A minibinder against an actinomycete two-transmembrane effector protein

The starting design was a 63-residue minibinder that laid its first two helices against the target, a SMODS and SLOG-associating 2TM effector domain-containing protein from Actinomycetes. Every structure and binding outcome here was predicted computationally, not measured.

Target: MNLPWGTLISTASGVAATILGILVGTLAGRRNESGQWIRDRKIAAYERLLQSFGAVEIGMRHAYWEQREPEGIDWEEWNAALVSVSLVADTDVGIAAEQLSSFVGEFSAFPFGEPKDMAMLRQIHTKLDAAQREFVNAARRSIHASDTKQVPWRLGGPPPWGELEEIHQRDNHIGRIIP

Starting binder: SREERLDRLMDAFQRASNRVSARGGPPDDIEKFERYKELVQAAVAGDATDEQIEEYERALEKI

In silico complex, binder last:
């Protein structure tokens, strides 16, 4: 069964939203705690950024794989999501968001019209994966008490690089070209 | 309410950001925008009066 890149990437956005949704449900059960307005705005801002990140990452990965310039990426929403986080975020979340934004910017500068460079793709994949994971963990600490255990790897999204290389090699072996 | 004022303030900040970006980010506009970013962050943290929140909103609409 073929696993198209769009399907693999779209799973990441759904998993990230689910993790924050579970955290929100826990906080709703503690509604007598102070600061509900700011907590709700933090959750909304972090969810907005994660959803926009998933869309931006999918768009760029798809375009890079197809050797074309990215089209239809909502950069205005990406910027608005970053602004929203900047207004409500704790320092740790803000730092993680800035790092994620930096790697999105790095990916956006790739030579999309040229033949794929798997080493460049591996580097940005690793950076984006680590940065998204750090943002999610920072967001969870910001919304829930410090006893929230960190997630050791990114839930959802593209598989680890070794699995991506295997998928790429299998497609080349069977003579398929995935754009 | 104060929460409604804060929501309006954050919306005004978003609109100001969009206008500065649309103008190509002139240095004077960026400096002004960044100064208000600190004030809005302080307001969200509870360090502004309702009158100040309304003042910030009006000032942001002029950026």
């Amino acid at each position: 069964m073929n696993l198209p890149w769009g399907t693999l990437i779209s799973t990441a956005s759904g998993v990230a939203a689910t993790i924050l949704g579970i955290l929100v449900g826990t906080l709703a059960g503690r509604r007598n705690e102070s600061g509900q307005w700011i907590r709700d705005r933090k959750i909304a801002a972090y969810e907005r950024l994660l959803q926009s990140f998933g869309a931006v990452e999918i768009g760029m990965r798809h375009a890079y794989w197809e050797q074309r310039e990215p089209e239809g990426i909502d950069w205005e929403e990406w910027n608005a999501a970053l602004v929203s986080v900047s207004l409500v975020a704790d320092t740790d979340v803000g730092i993680a968001a800035e790092q994620l934004s930096s790697f999105v910017g790095e990916f956006s500068a790739f030579p999309f019209g040229e033949p794929k460079d798997m080493a460049m793709l591996r580097q940005i994949h690793t950076k984006l994966d680590a940065a998204q994971r750090e943002f999610v963990n920072a967001a969870r600490r910001s919304i829930h008490a410090s006893d929230t255990k960190q997630v050791p790897w990114r839930l959802g999204g593209p598989p680890p690089w070794g699995e991506l290389e295997e998928i790429h090699q299998r497609d080349n072996h069977i003579g398929r070209i995935i754009p | 309410s104060r929460e409604e004022r804060l929501d309006r303030l954050m919306d005004a900040f978003q609109r100001a950001s969009n206008r500065v970006s649309a103008r190509g980010g002139p240095p004077d506009d960026i400096e002004k925008f960044e100064r208000y970013k600190e004030l809005v962050q302080a307001a969200v943290a509870g360090d502004a009066t309702d009158e100040q929140i309304e003042e910030y909103e009006r000032a942001l609409e002029k950026i």

Binder E3, L6, D7, M10 and V44 gathered around target W37, with D7 also forming a salt bridge to target R41. Binder M10, F13, V40 and Q41 covered target L87, while binder Q14 and Q41 hydrogen-bonded to the target backbone at A80 and S86, respectively. This design was the first template, the running best on which each trial was built and against which it was judged.

Trial 1 was E3D/F13V/Q14N/S17E, changing residues that touched target W37, V83, L87 and A80. Predicted binding worsened. Binder E17 packed on target V83, but V13 kept only L87, and N14 traded its A80 and V83 contacts for a hydrogen bond to S84. The shorter side chains probably covered this nonpolar patch less well.

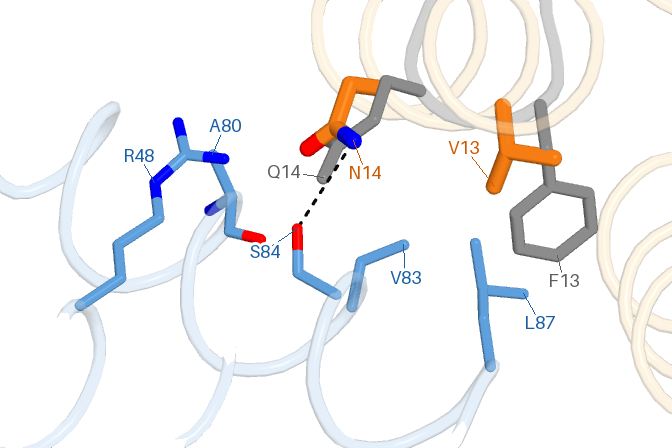
Q14N and F13V near target A80, V83, S84 and L87, with old side chains gray, new ones orange and target residues blue. Here and below, any dashes link polar atoms that lie close in one sampled model; the text follows the consensus of the predictions, so the two can differ.

Trial 2, E3R/Q14S/K37Y/V40T, altered contacts with target W37, A80, V83 and L87, and a glancing one with S86. The affinity prediction fell sharply, and no reliable pose emerged. Serine's short reach and threonine's polarity beside target L87 were plausible liabilities.

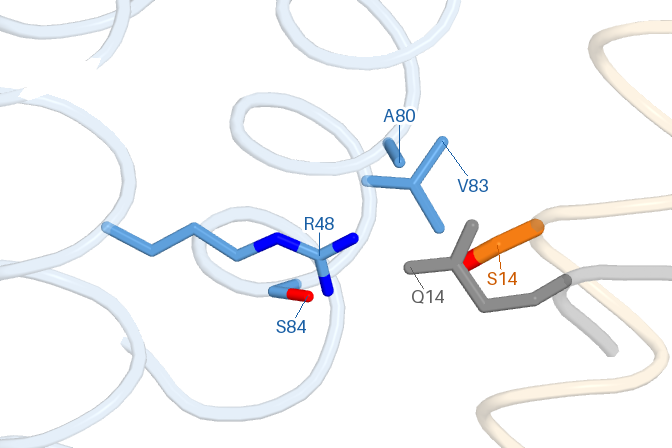
Q14S beside target R48, A80, V83 and S84.

In trial 3, E3W/L6Q/F13Y/Q14M replaced two neighbors of target W37 and two of V83. Modelled binding suffered badly, and the binder could not be placed with confidence. Methionine could not offer Q14's hydrogen bond, and glutamine may have suited the tryptophan ring less than leucine had.

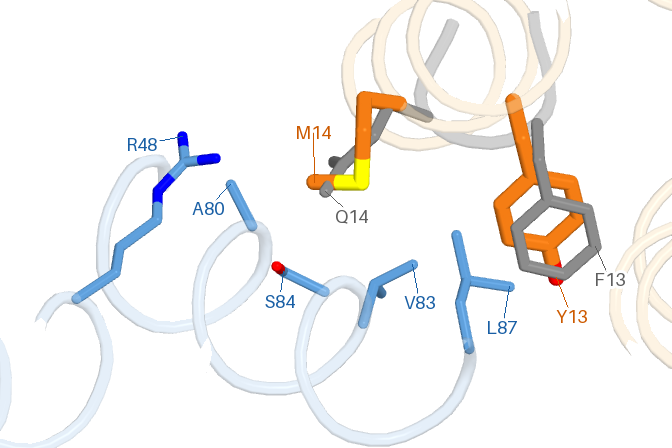
Q14M and F13Y near target A80, V83 and L87.

Consider trial 4, E3R/L6D/D7K/M10F, in which all the old residues lay against target W37 and binder D7 paired with target R41. Predicted binding was far worse, with no dependable pose. Putting lysine opposite arginine would turn attraction into repulsion, though any of these swaps could have contributed.

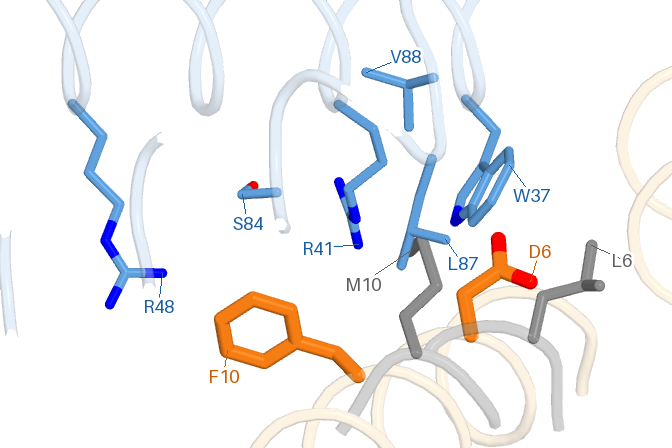
M10F and L6D, laid onto the earlier design's pose, near target W37, R41 and L87.

Trial 5 was N18A/S21M/A22R/K37I. Of the old residues, only binder K37 even brushed the target, at S86. Computed affinity rose, and this became the template. The pose shifted: binder M21 packed on target L8, A12, E76 and N79, binder R22 formed a salt bridge with target E76, and binder I37 met target I19 and I22. Binder F13 and E38 also picked up target I19 and I22, respectively, while A18 made no steady contact. The broader interface likely explained the gain.

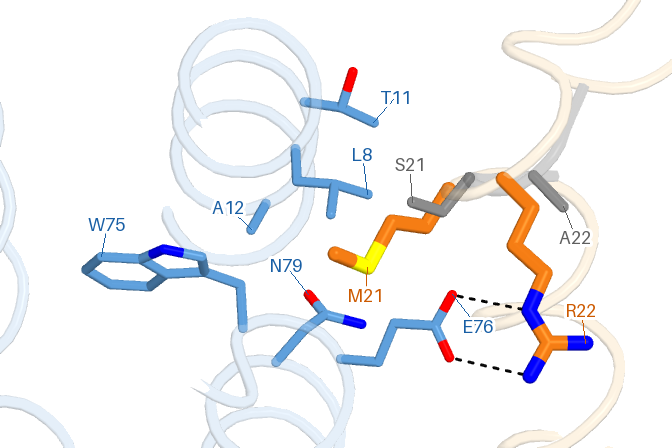
S21M and A22R near target L8, A12, E76 and N79, with the old binder laid onto the new pose.

For trial 6, D7W/R22H/Q41V/V44I, the old residues held salt bridges to target R41 and E76, a hydrogen bond to the S86 backbone and contacts with W37. Binding was predicted to suffer greatly, and the pose became uncertain. The replacements were ill equipped to keep those polar anchors.

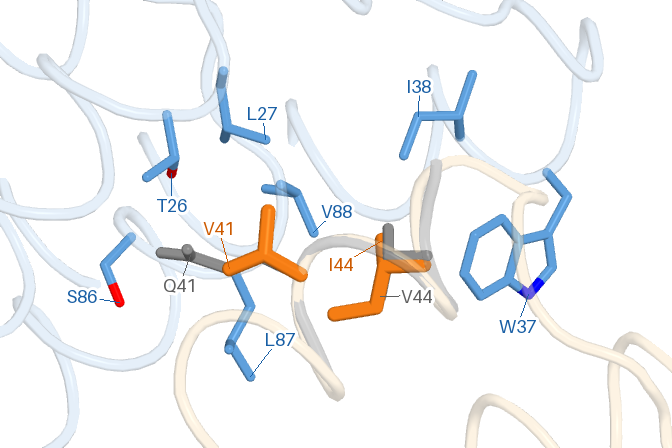
Q41V and V44I, laid onto the earlier design's pose, near target W37, S86 and L87.

Trial 7 took Q41E/A45I. Binder Q41 bonded to the target's S86 backbone, and A45 grazed target R30 and R31. Predicted binding dropped steeply, leaving no trustworthy pose. Glutamate cannot donate a hydrogen bond to a backbone carbonyl as glutamine can, although isoleucine's bulk might equally have interfered.

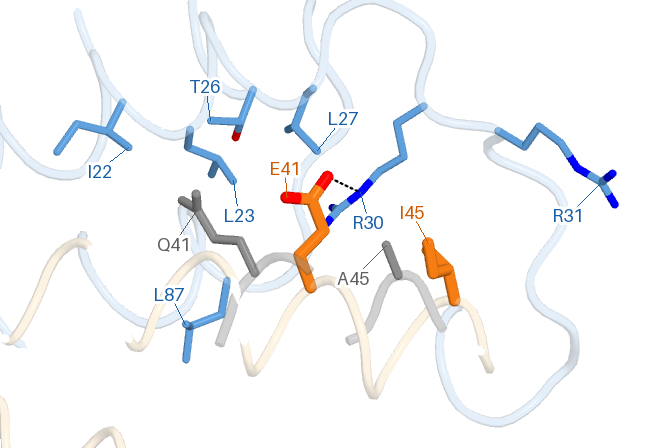
Q41E and A45I near target T26, R30, R31 and L87.

In trial 8, Q14H/R22T/F33Y/A45L changed the partners of target A80 and E76, plus residues skimming V15, I19, R30 and R31. The affinity forecast was much lower, and the pose moved. Binder H14 hydrogen-bonded to target S84, but T22 scarcely reached E76. Binder M21 also left target E76, and F13 and I37 left target I19. Losing the salt bridge may have loosened this end.

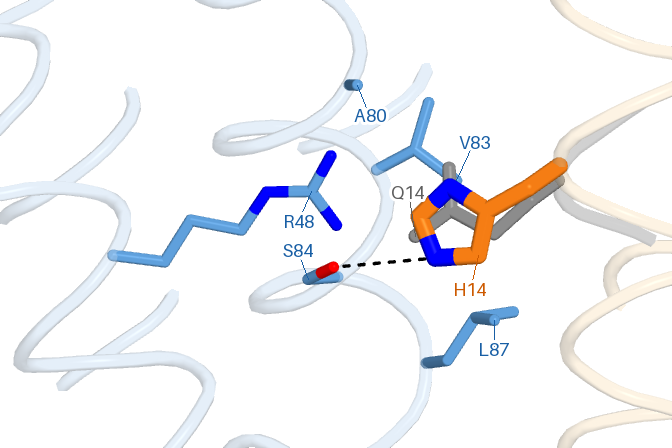
Q14H beside target A80, V83 and S84.

Trial 9 was Q14L/M21I/A42G/V44T. Binder Q14 had touched target A80 and V83, M21 the patch around L8 and E76, and V44 target W37; A42 had no steady partner. Modelled binding was far poorer. Binder L14 lost the backbone hydrogen bond, I21 left target E76 for V15 and I19, and T44 bonded to the L87 backbone. Branched isoleucine may have fitted less well than methionine, and glycine may have weakened the second helix.

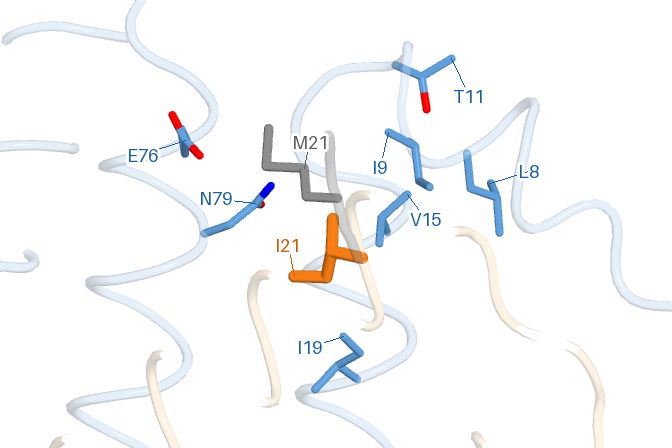
M21I among target L8, V15, I19, E76 and N79.

Consider trial 10, Q14R/I30V, which changed the partner of target A80 and V83 and a residue with no steady contact. It worsened predicted binding. Binder R14 hydrogen-bonded to target S84 but gave up A80 and V83 and lay near the like-charged R48, while V30 just brushed target P159. Lost packing and repulsion were both possible costs.

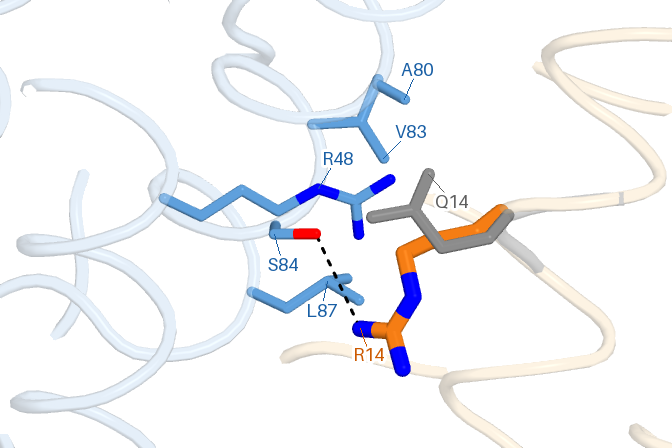
Q14R near target R48, A80, V83 and S84, with the old binder laid onto the new pose.

Trial 11, D7G/M10I/R22M/F33L, replaced residues engaging target W37, R41, L87 and E76, and one grazing V15 and I19. Computed affinity fell a long way, with no convincing pose. Neither salt bridge could survive these swaps, which was probably part of the cause.

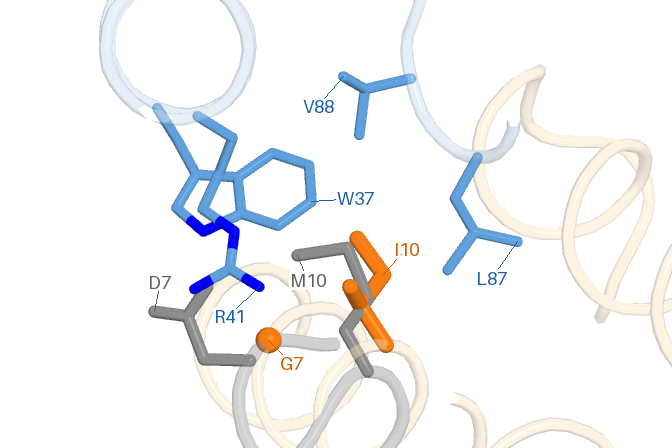
M10I and D7G near target W37, R41 and L87.

In trial 12, F13L/Q14L/S17N/E38A, the old residues touched target I19, V83, L87, A80, N79 and I22. Predicted binding was essentially unaffected, and the template stayed. Binder L13 kept only target L87, L14 packed on V83 and S84, and N17 preserved the hydrogen bond to N79. Leucine at binder position 14 was therefore tolerable here, hinting that other swaps drove the loss in trial 9.

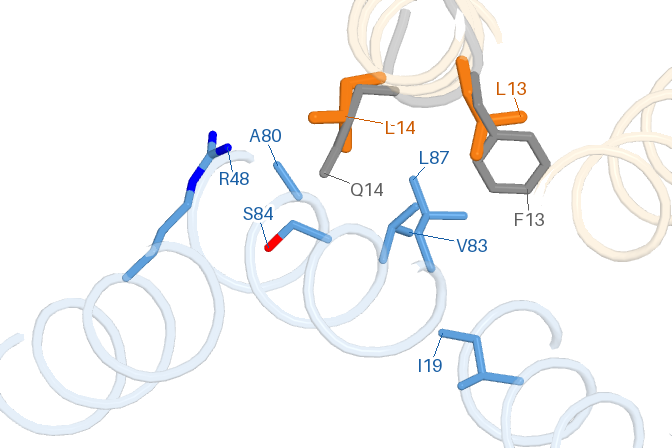
Q14L and F13L near target I19, V83, S84 and L87.

Trial 13 took E3S/D7T/M10Q/F33Y, changing three neighbors of target W37, including the partners of R41, and a residue grazing V15 and I19. Binding was expected to be far weaker, and no pose could be trusted. Removing the acid opposite target R41 while making binder position 10 polar likely undermined this cluster.

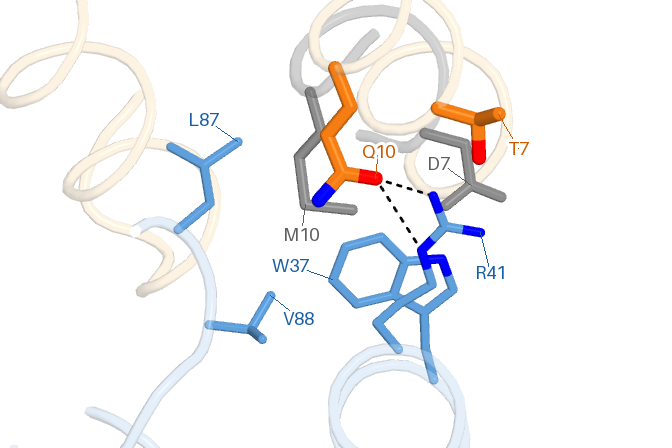
M10Q and D7T near target W37, R41 and L87.

Trial 14 was E3A/M21V/E38S/Q41E, at residues touching target W37, the L8 and E76 patch, I22 and the S86 backbone, respectively. The affinity prediction dropped heavily, and the binder's placement was unresolved. Q41E again accompanied a large loss, though valine's short reach at binder position 21 was another suspect.

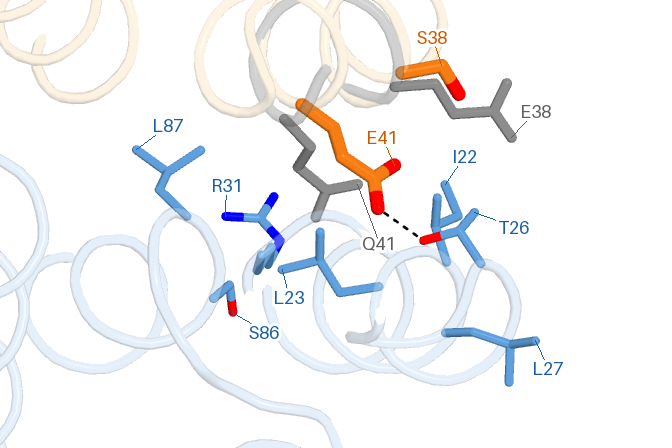
Q41E and E38S near target I22, L23, S86 and L87.

For trial 15, E3N/F13L, binder E3 had rested on target W37, and F13 on I19, V83 and L87. Modelled binding stayed about level, so the template was unchanged. Binder N3 still packed on target W37, and L13 on L87 alone. Neither the charge at position 3 nor the ring at 13 appeared essential.

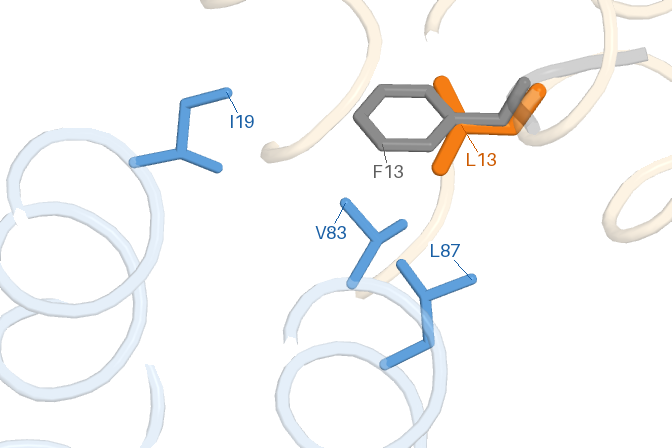
F13L beside target I19, V83 and L87.

Consider trial 16, F13M/Q14R/A18N/G25Y. Binder F13 and Q14 covered the patch around target V83, whereas A18 and G25 had no steady contacts. Predicted binding improved, making this the template. Binder N18, restored to its starting identity, hydrogen-bonded to target N79 and the E76 backbone, and Y25 reached from the loop to target L8, T11, A12 and V15. Binder M13 packed on target V83 and L87. R14 again bonded to target S84 near R48, but unlike in trial 10 it kept A80 and V83. The new contacts plausibly outweighed any repulsion, though no swap was tested alone.

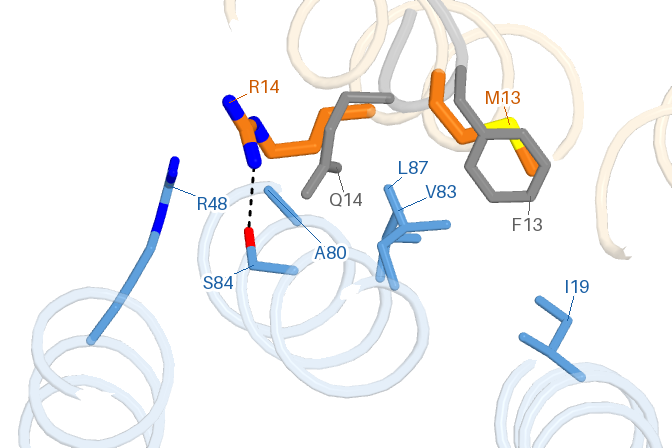
Q14R and F13M near target R48, A80, V83, S84 and L87.

Trial 17 was D7E/F33Q. Binder D7 hydrogen-bonded to target W37 and paired with R41, while F33 only grazed I19. Computed affinity went up, and both swaps were kept. Binder E7 retained both polar interactions and added packing on target W37 and R41; Q33 had no steady contact. Binder M13, Y25 and Q41 lost target V83, L8 and L23, respectively. Glutamate's extra methylene may have improved the fit, but its effect could not be separated from that of F33Q.

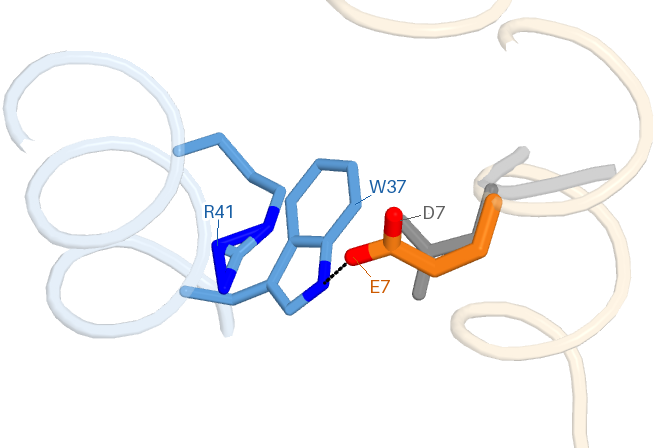
D7E beside target W37 and R41.

That design was the best overall, with a confidently modelled interface and far better predicted binding than the start. Its net changes were D7E/F13M/Q14R/S21M/A22R/G25Y/F33Q/K37I.

Final binder: SREERLERLMDAMRRASNRVMRRGYPPDDIEKQERYIELVQAAVAGDATDEQIEEYERALEKI

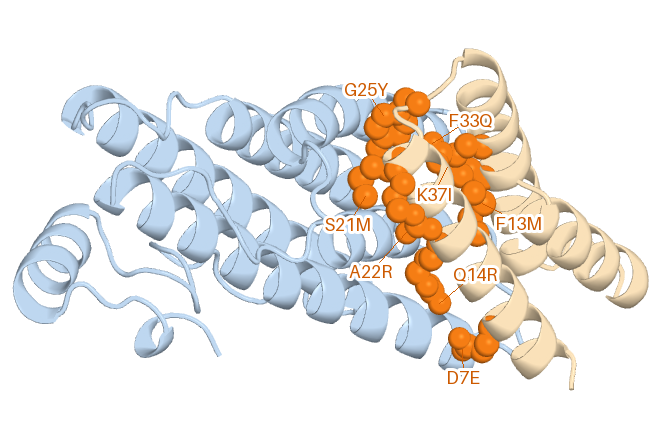
The whole final complex, target pale blue and binder pale orange, with side chains that differ from the start as orange spheres.

The predictions favored a binder anchored at both ends of its first helix. At one end, target W37 and L87 suited nonpolar side chains such as binder L6, M10, M13 and V40, with an acid at binder position 7 facing target R41 and glutamine at 41 bonding to the S86 backbone. At the other, target E76 and N79 suited hydrogen-bonding residues at binder positions 17 and 18, methionine at 21 and arginine at 22, with Y25 extending to target T11. Binder positions 3 and 13 allowed some variation, and arginine at 14 depended on its context.

The predictions argued against removing either salt bridge, replacing binder M10 or Q41, putting branched residues at 21, or adding polarity to the nonpolar cluster. Since swaps always came in groups, these are recurring patterns rather than isolated effects.